User: The target is a DUF6455 domain-containing protein from Rhodobacterales: MKPLGDMTRHYWLAQRMAKTTGTDLVAAQEVGALDQSAWAEMVQTCRSCDWTEGCERWLTTQAETADVVETCPNCNKFRDLQQTLAKDE

The starting minibinder is: SRNELISILSEFIRQAGAIDSPHRAYALRIFRELKSKVEAGGPVAESDVLRLQRRMRAVIKASKKNDPAMFSVAKDIITLLFFFNEYEKHN

Structure prediction before any mutation:
């Protein structure tokens, strides 16, 4: 079992992924789609990622909003949040 | 770690201070209050976190249409407050 990645590094990566994929975390919280423990779980899930350096490179190369990549361990959670928020528009 | 949380907060304070916004002083007060509680070394009460979140949501509402830089920073702070409370519970 690999040790968990650095908390601060992965916090920023998770937040950057949300921004890059257009996932409005505050809106998700306001509609009840994301609570505090779910957000903390997403950060912990990011700490278990085997693709961390690739994630950093991918995030750096995105000039505009992009679809979440399947190599991200939070991919399905980001997609679920996006679908929920799109219904509320 | 707590020092890393302080580092994240310090960066948000720097970003907010650079924004020419009517909400700057209010946002900075909120950020500095949270940073001070983290620096004090004990757990931050959930009621304090919720109070700070409500105040930051007011900034988000006020800045949404006409202040995109403050809107973005305020949203980032809300997500950090969300994370911080759960992080303290598990440490």
């Amino acid at each position: 079992m690999k040790p968990l990645g650095d908390m601060t590094r992965h916090y920023w990566l998770a937040q950057r992924m949300a921004k890059t994929t257009g996932t409005d975390l505050v809106a998700a919280q306001e509609v009840g789609a994301l609570d505090q423990s779910a957000w903390a779980e997403m950060v912990q899930t990011c700490r278990s990622c085997d693709w961390t350096e690739g994630c950093e490179r991918w995030l750096t190369t995105q000039a505009e909003t992009a679809d979440v990549v399947e190599t991200c361990p939070n991919c399905n959670k980001f997609r679920d949040l996006q679908q929920t928020l799109a219904k509320d528009e | 770690s707590r020092n890393e949380l302080i580092s994240i907060l310090s960066e948000f304070i720097r970003q907010a201070g650079a924004i020419d916004s009517p909400h700057r002083a209010y946002a900075l007060r909120i950020f500095r209050e949270l940073k001070s509680k983290v620096e004090a070394g004990g757990p931050v009460a959930e009621s304090d976190v919720l109070r700070l979140q409500r105040r930051m949501r007011a900034v988000i509402k006020a800045s949404k249409k006409n202040d995109p830089a403050m809107f973005s920073v305020a949203k980032d702070i809300i997500t950090l407050l969300f994370f911080f409370n759960e992080y303290e519970k598990h440490n």

Where do they meet?

Expert: The site is mostly helical. Binder helix 1 lies against target M7, T8, Y11 and W12, while helix 4 covers a broader surface including target Y11, K19, D24, V26, Q36 and W39. All structures and binding effects here are computed, with no experimental test.

User: Call the best design so far the baseline. Is it correct that L to F at position 80 outperforms it?

Expert: Correct, by a wide predicted margin, so this candidate becomes the baseline. Both residues sit in helix 4, touch target Y11 and form a backbone hydrogen bond with it, but a ring may fit the tyrosine better. Binder E4 and S72 also gain hydrogen bonds to target T8 and K19, respectively.

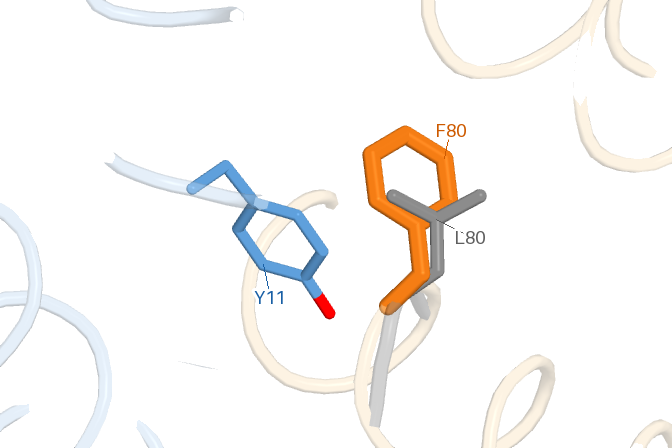
L to F at position 80 beside target Y11, with the old side chain gray, the new orange and the target blue. These views use one predicted model apiece and draw its polar contacts as dashes; the text follows the consensus of the predictions, so the two can differ.

User: Does I to M at position 78 gain or lose affinity?

Expert: Neither; predicted affinity is conserved, and the baseline stays. Isoleucine grazes target V26 and Q29, while methionine rests more fully on V26, to no evident benefit.

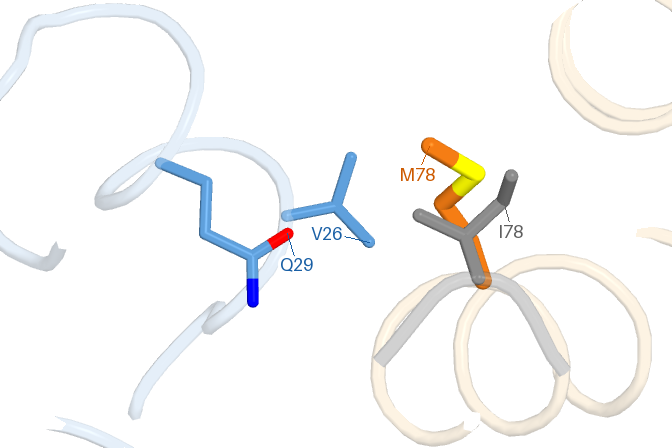
I to M at position 78, near target V26 and Q29.

User: Can F to V at position 82 out-bind the baseline?

Expert: No, it ties in the prediction and is not kept. The helix 4 ring covers target Q29, D35, Q36 and W39, whereas valine reaches only Q36. The contacts don't explain why that loss is tolerated.

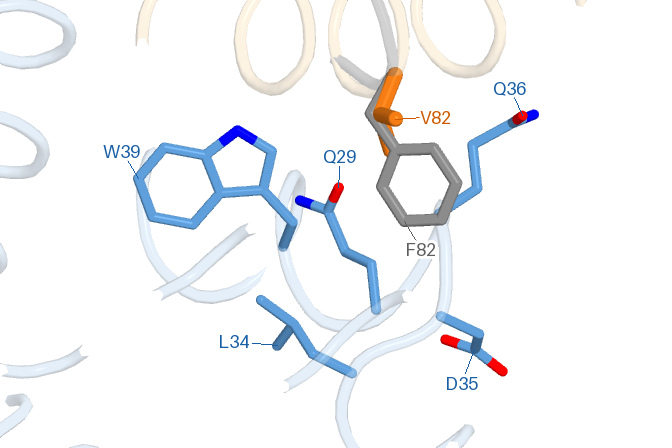
F to V at position 82, with target Q29, D35, Q36 and W39.

User: Would it help or hurt to combine I to N at position 8, E to D at 11, K to N at 75 and D to E at 76?

Expert: It hurts predicted binding greatly. Binder N8 loses isoleucine's close fit against target T8, Y11 and W12, and binder D11 no longer reaches W12. Binder N75 gives up the salt bridge to target D24, though E76 keeps the one to target K19. Lost hydrophobic packing and charge pairing could both contribute.

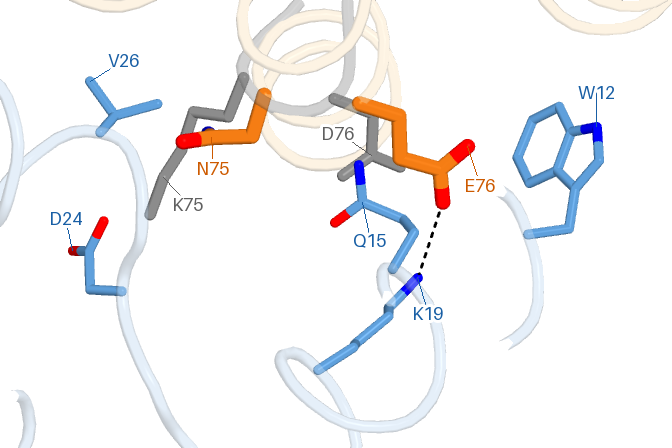
D to E at position 76 and K to N at 75, with target Q15, K19, D24 and V26.

User: Is I to Y at position 8, with T to V at 79, predicted to strengthen or weaken binding?

Expert: To weaken it. Tyrosine keeps isoleucine's partners, and valine retains target L25 while adding packing against target W39. Binder E4 loses its contacts with target M7, so the larger ring may disturb helix 1, but neither edit is isolated.

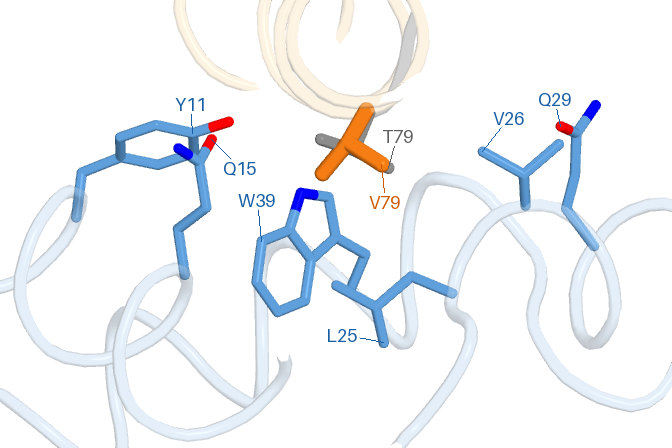
T to V at position 79, among target Y11, Q15, L25 and W39.

User: Is it correct that Q to R at position 15 beats the baseline?

Expert: Incorrect; predicted performance is on par, so glutamine stays. Arginine lies against target W12, which glutamine only brushes, but the closer contact seems to add little.

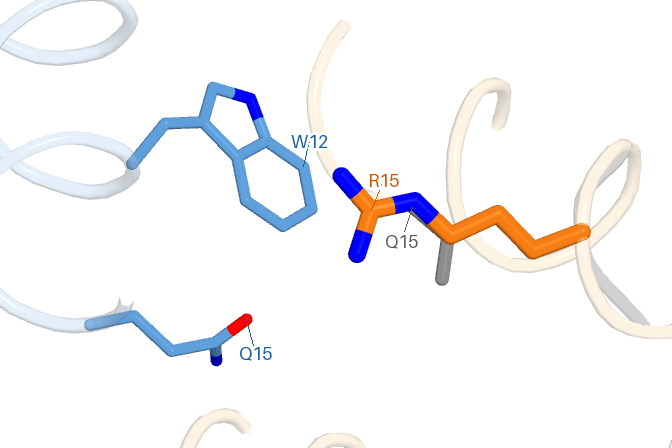
Q to R at binder position 15, near target W12 and Q15.

User: Is affinity gained or lost with F to L at position 12, Q to L at 15, D to H at 76 and K to L at 89?

Expert: Predicted affinity drops sharply. This candidate cannot be placed reliably on the target, so its contacts are unknown. Removing binder F12's ring from target W12, and binder D76's charge from target K19, are plausible causes; the other two positions make only glancing contact in the baseline.

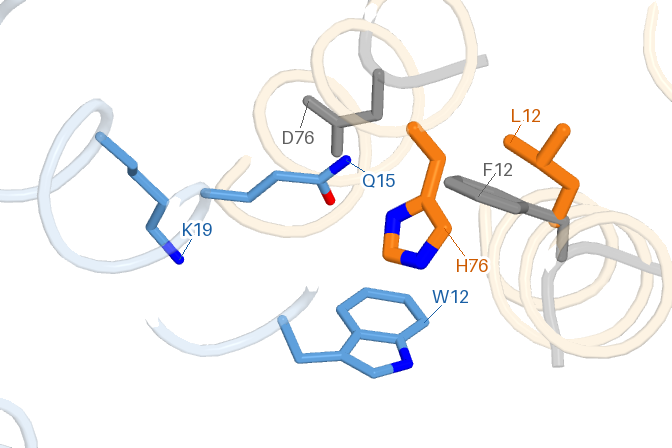
D to H at position 76 and F to L at 12, with target W12, Q15 and K19.

User: Can S to Q at position 72 out-bind the baseline?

Expert: No, a tie is predicted, and serine stays. Its hydrogen bond from helix 4 to target K19 gives way to packing against that lysine, apparently an even trade.

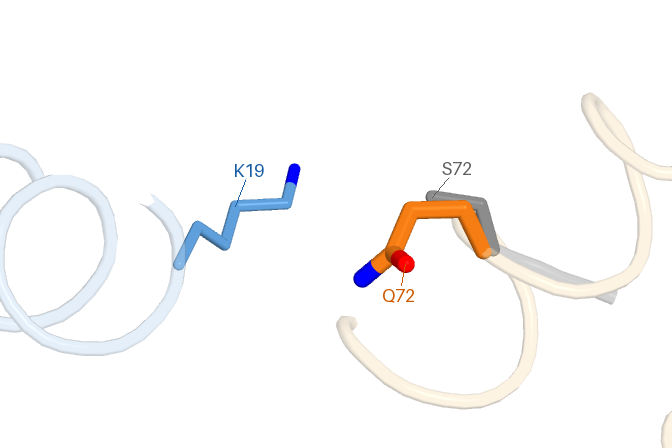
S to Q at position 72, beside target K19.

User: Would F to W at position 82 help or hurt?

Expert: It helps predicted binding and joins the baseline. Tryptophan keeps target Q29, Q36 and W39, leaves D35 and adds L25 and V26. Its larger ring probably covers that hydrophobic patch more fully.

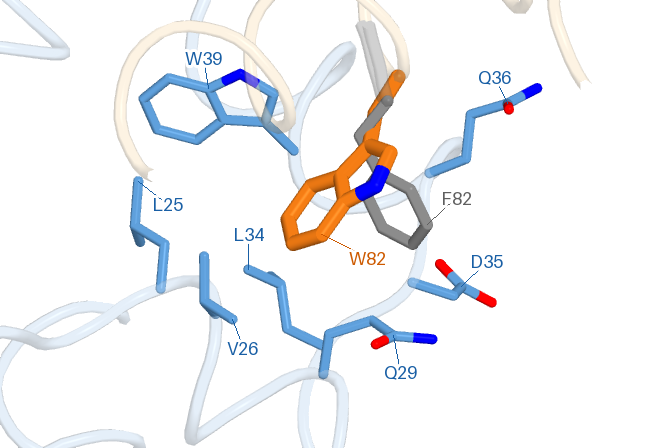
F to W at position 82, with target L25, V26, Q29, Q36 and W39.

User: Does binding strengthen or weaken with E to D at position 4, L to Y at 5, I to L at 78 and Y to M at 87?

Expert: It is predicted to strengthen, and all four carry forward. Binder D4 hydrogen-bonds to target T8's side chain and backbone in place of target M7's backbone, though it remains near the like-charged target D6. Binder Y5 largely withdraws from M7, L78 settles against target V26, and M87 trades M7 for target Q44. No edit can be credited alone.

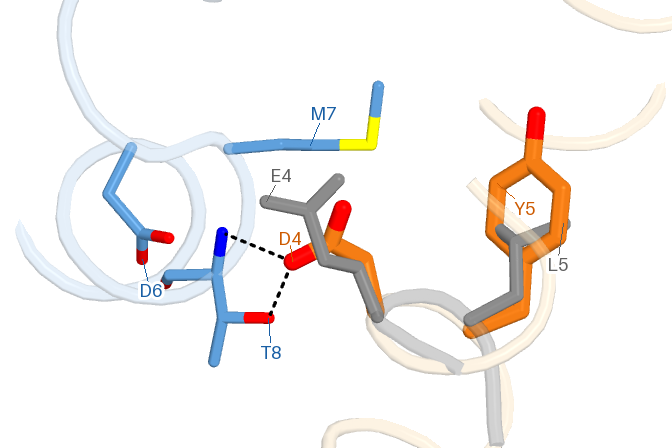
E to D at position 4 and L to Y at 5, near target D6, M7 and T8.

User: Is it correct that Y to E at position 26 outperforms this baseline?

Expert: Incorrect; modelled binding is on par, and tyrosine stays. Neither residue at this helix 2 position makes lasting contact with the target.

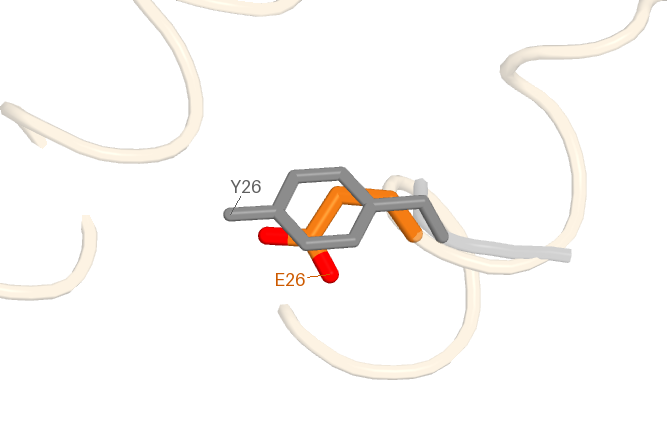
Y to E at position 26, with no target residue close enough to draw.

User: Does I to Q at position 8, with Q to R at 53, gain or lose affinity?

Expert: It loses much predicted affinity. Binder Q8 keeps target W12 but lets go of T8 and Y11, and binder D4 loses its bond to the target backbone. R53, in binder helix 3, adds a hydrogen bond to target Q36, which apparently cannot compensate.

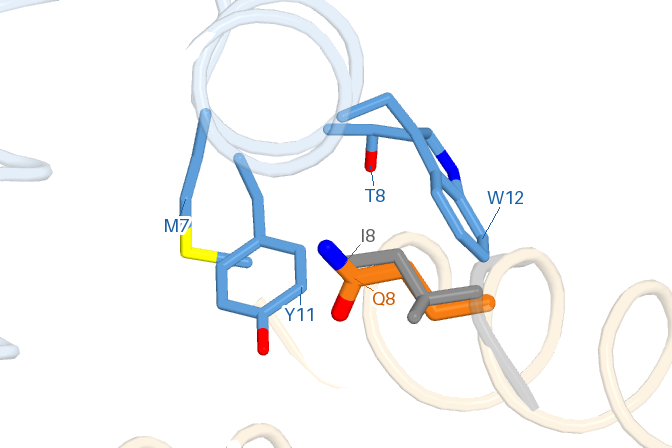
I to Q at position 8, with target M7, T8, Y11 and W12.

User: Can F to I at position 80 out-bind the baseline?

Expert: No, it is predicted to fall far short. Isoleucine keeps the contact and backbone hydrogen bond with target Y11, though binder D4 loses a hydrogen bond and M87 leaves target Q44. With leucine also trailing, phenylalanine's flat shape seems to matter beyond hydrophobicity.

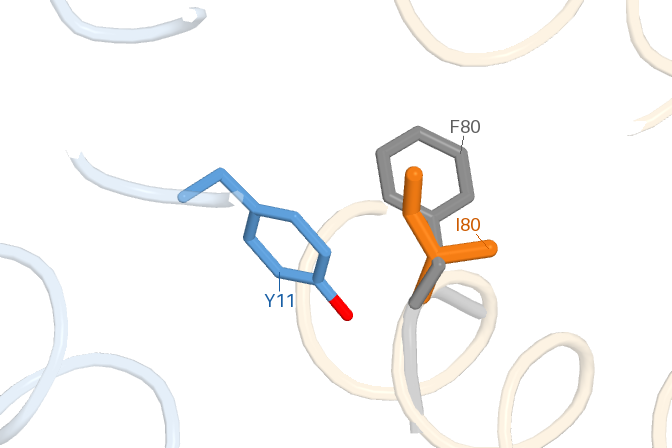
F to I at position 80, beside target Y11.

User: Would Y to E at position 26, K to L at 37, F to Y at 83 and N to H at 85 help or hurt?

Expert: Neither, by prediction, so none is kept. The first two lie in helix 2, off the interface. Binder Y83 retains target M7, Y11, A40 and V43 and adds a hydrogen bond to Q44, while binder H85 preserves asparagine's bond to target Q36.

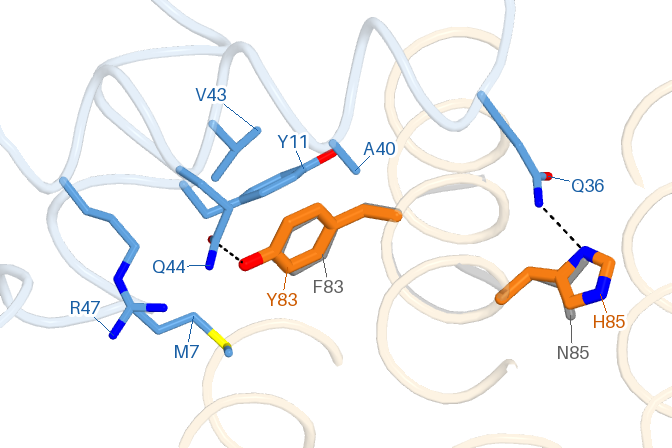
F to Y at position 83 and N to H at 85, with target Y11, Q36, V43 and Q44.

User: Is F to S at position 80, with E to I at 86, expected to strengthen or weaken binding?

Expert: To weaken it greatly. Serine still touches target Y11 but offers far less surface. Isoleucine stays against target Q36, S37 and A40 but cannot make glutamate's hydrogen bond to Q36. Either loss may matter.

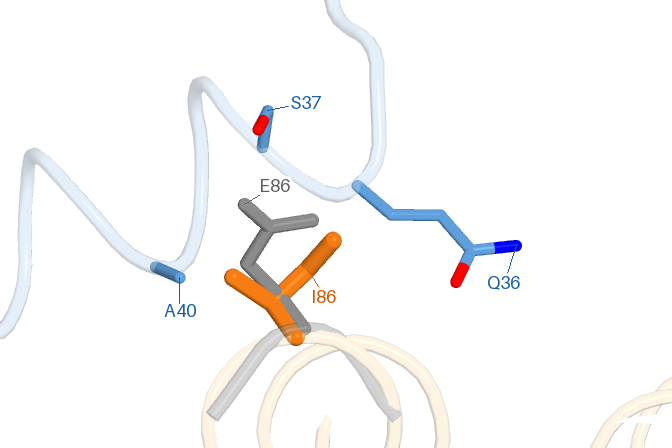
E to I at position 86, with target Q36, S37 and A40.

User: Is it correct that I to S at position 8 improves on the baseline?

Expert: Incorrect; it underperforms by a large predicted margin. Serine loses target Y11 and merely skims T8 and W12. This single edit suggests that the patch needs isoleucine's hydrophobic bulk, consistent with the asparagine and glutamine candidates.

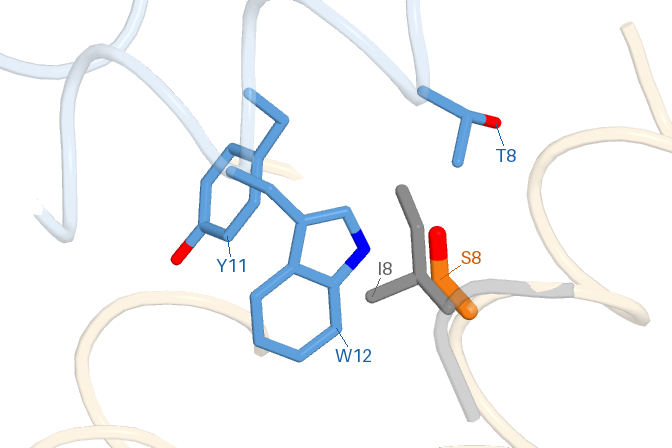
I to S at position 8, among target T8, Y11 and W12.

User: Does S to K at position 1, with F to L at 31, gain or lose affinity?

Expert: It gains predicted affinity, and both edits enter the baseline. The long lysine at the binder's tip rests on target M7, which serine hardly reaches. Position 31, in helix 2, has no stable target contact either way, but could act through the fold.

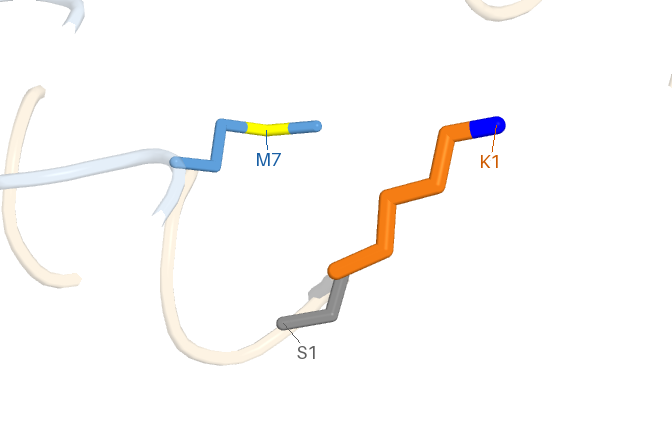
S to K at position 1, beside target M7.

User: Can D to W at position 4, K to M at 75, F to W at 80 and E to N at 86 out-bind that baseline?

Expert: No, modelled binding falls far short. Binder W4 loses the bond to target T8's backbone, M75 the salt bridge to target D24, and N86 the bond to target Q36. Binder W80 still meets target Y11, and its effect cannot be separated from those polar losses.

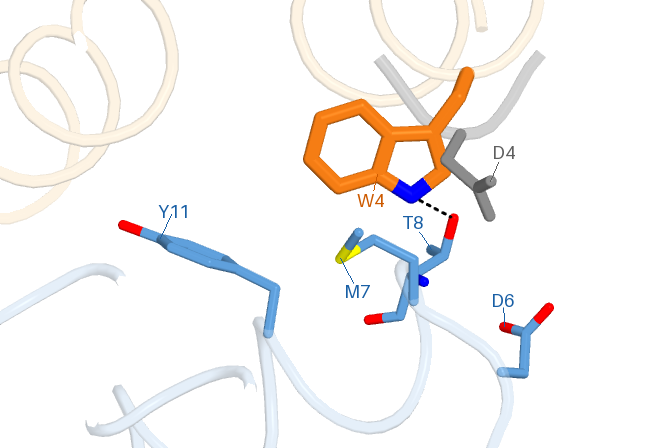
D to W at position 4, with target D6, M7, T8 and Y11.

User: Would D to Y at position 4, with E to F at 11, help or hurt?

Expert: It hurts predicted binding. Tyrosine removes the like charge near target D6 but forfeits hydrogen bonding to target T8, possibly the greater cost. Binder F11 touches target W12 as glutamate does, while binder K1, I8 and M87 each lose some packing.

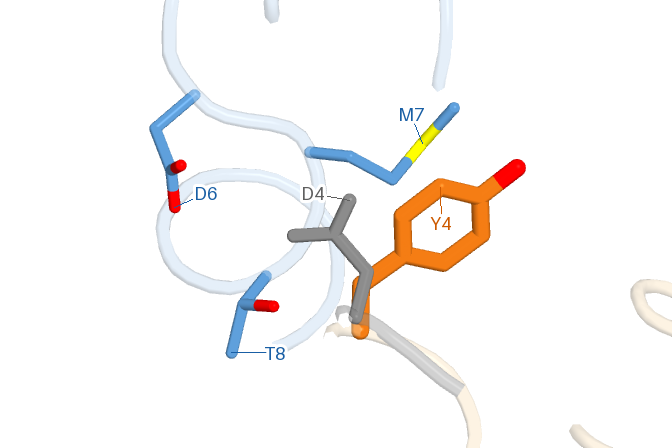
D to Y at position 4, near target D6, M7 and T8.

User: Which candidate is best overall?

Expert: The one carrying K1, D4, Y5, L31, L78, F80, W82 and M87. It is predicted to bind far better than the start, with a confidently modelled interface: KRNDYISILSEFIRQAGAIDSPHRAYALRILRELKSKVEAGGPVAESDVLRLQRRMRAVIKASKKNDPAMFSVAKDILTFLWFFNEMEKHN

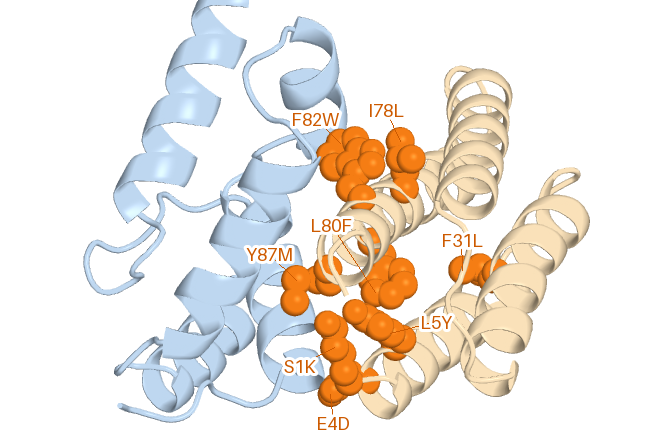
The final complex, with the target pale blue, the binder pale orange and side chains that differ from the start as orange spheres.

User: What does this target want from a binder?

Expert: The predictions favor well-fitted hydrophobic side chains on helices 1 and 4: isoleucine at 8 against target T8, Y11 and W12, phenylalanine at 80 against target Y11, and tryptophan at 82 reaching target L25 and V26.

Less certainly, since the evidence comes from combined edits, they favor keeping binder F12 on target W12 and preserving the polar links: binder D4 to target T8, K75 to target D24, D76 to target K19 and E86 to target Q36. Added contact at 15, 78 or 83 shows no clear benefit of its own. The predictions argue against small or polar residues at 8, nonaromatic residues at 80, and removing several polar links at once.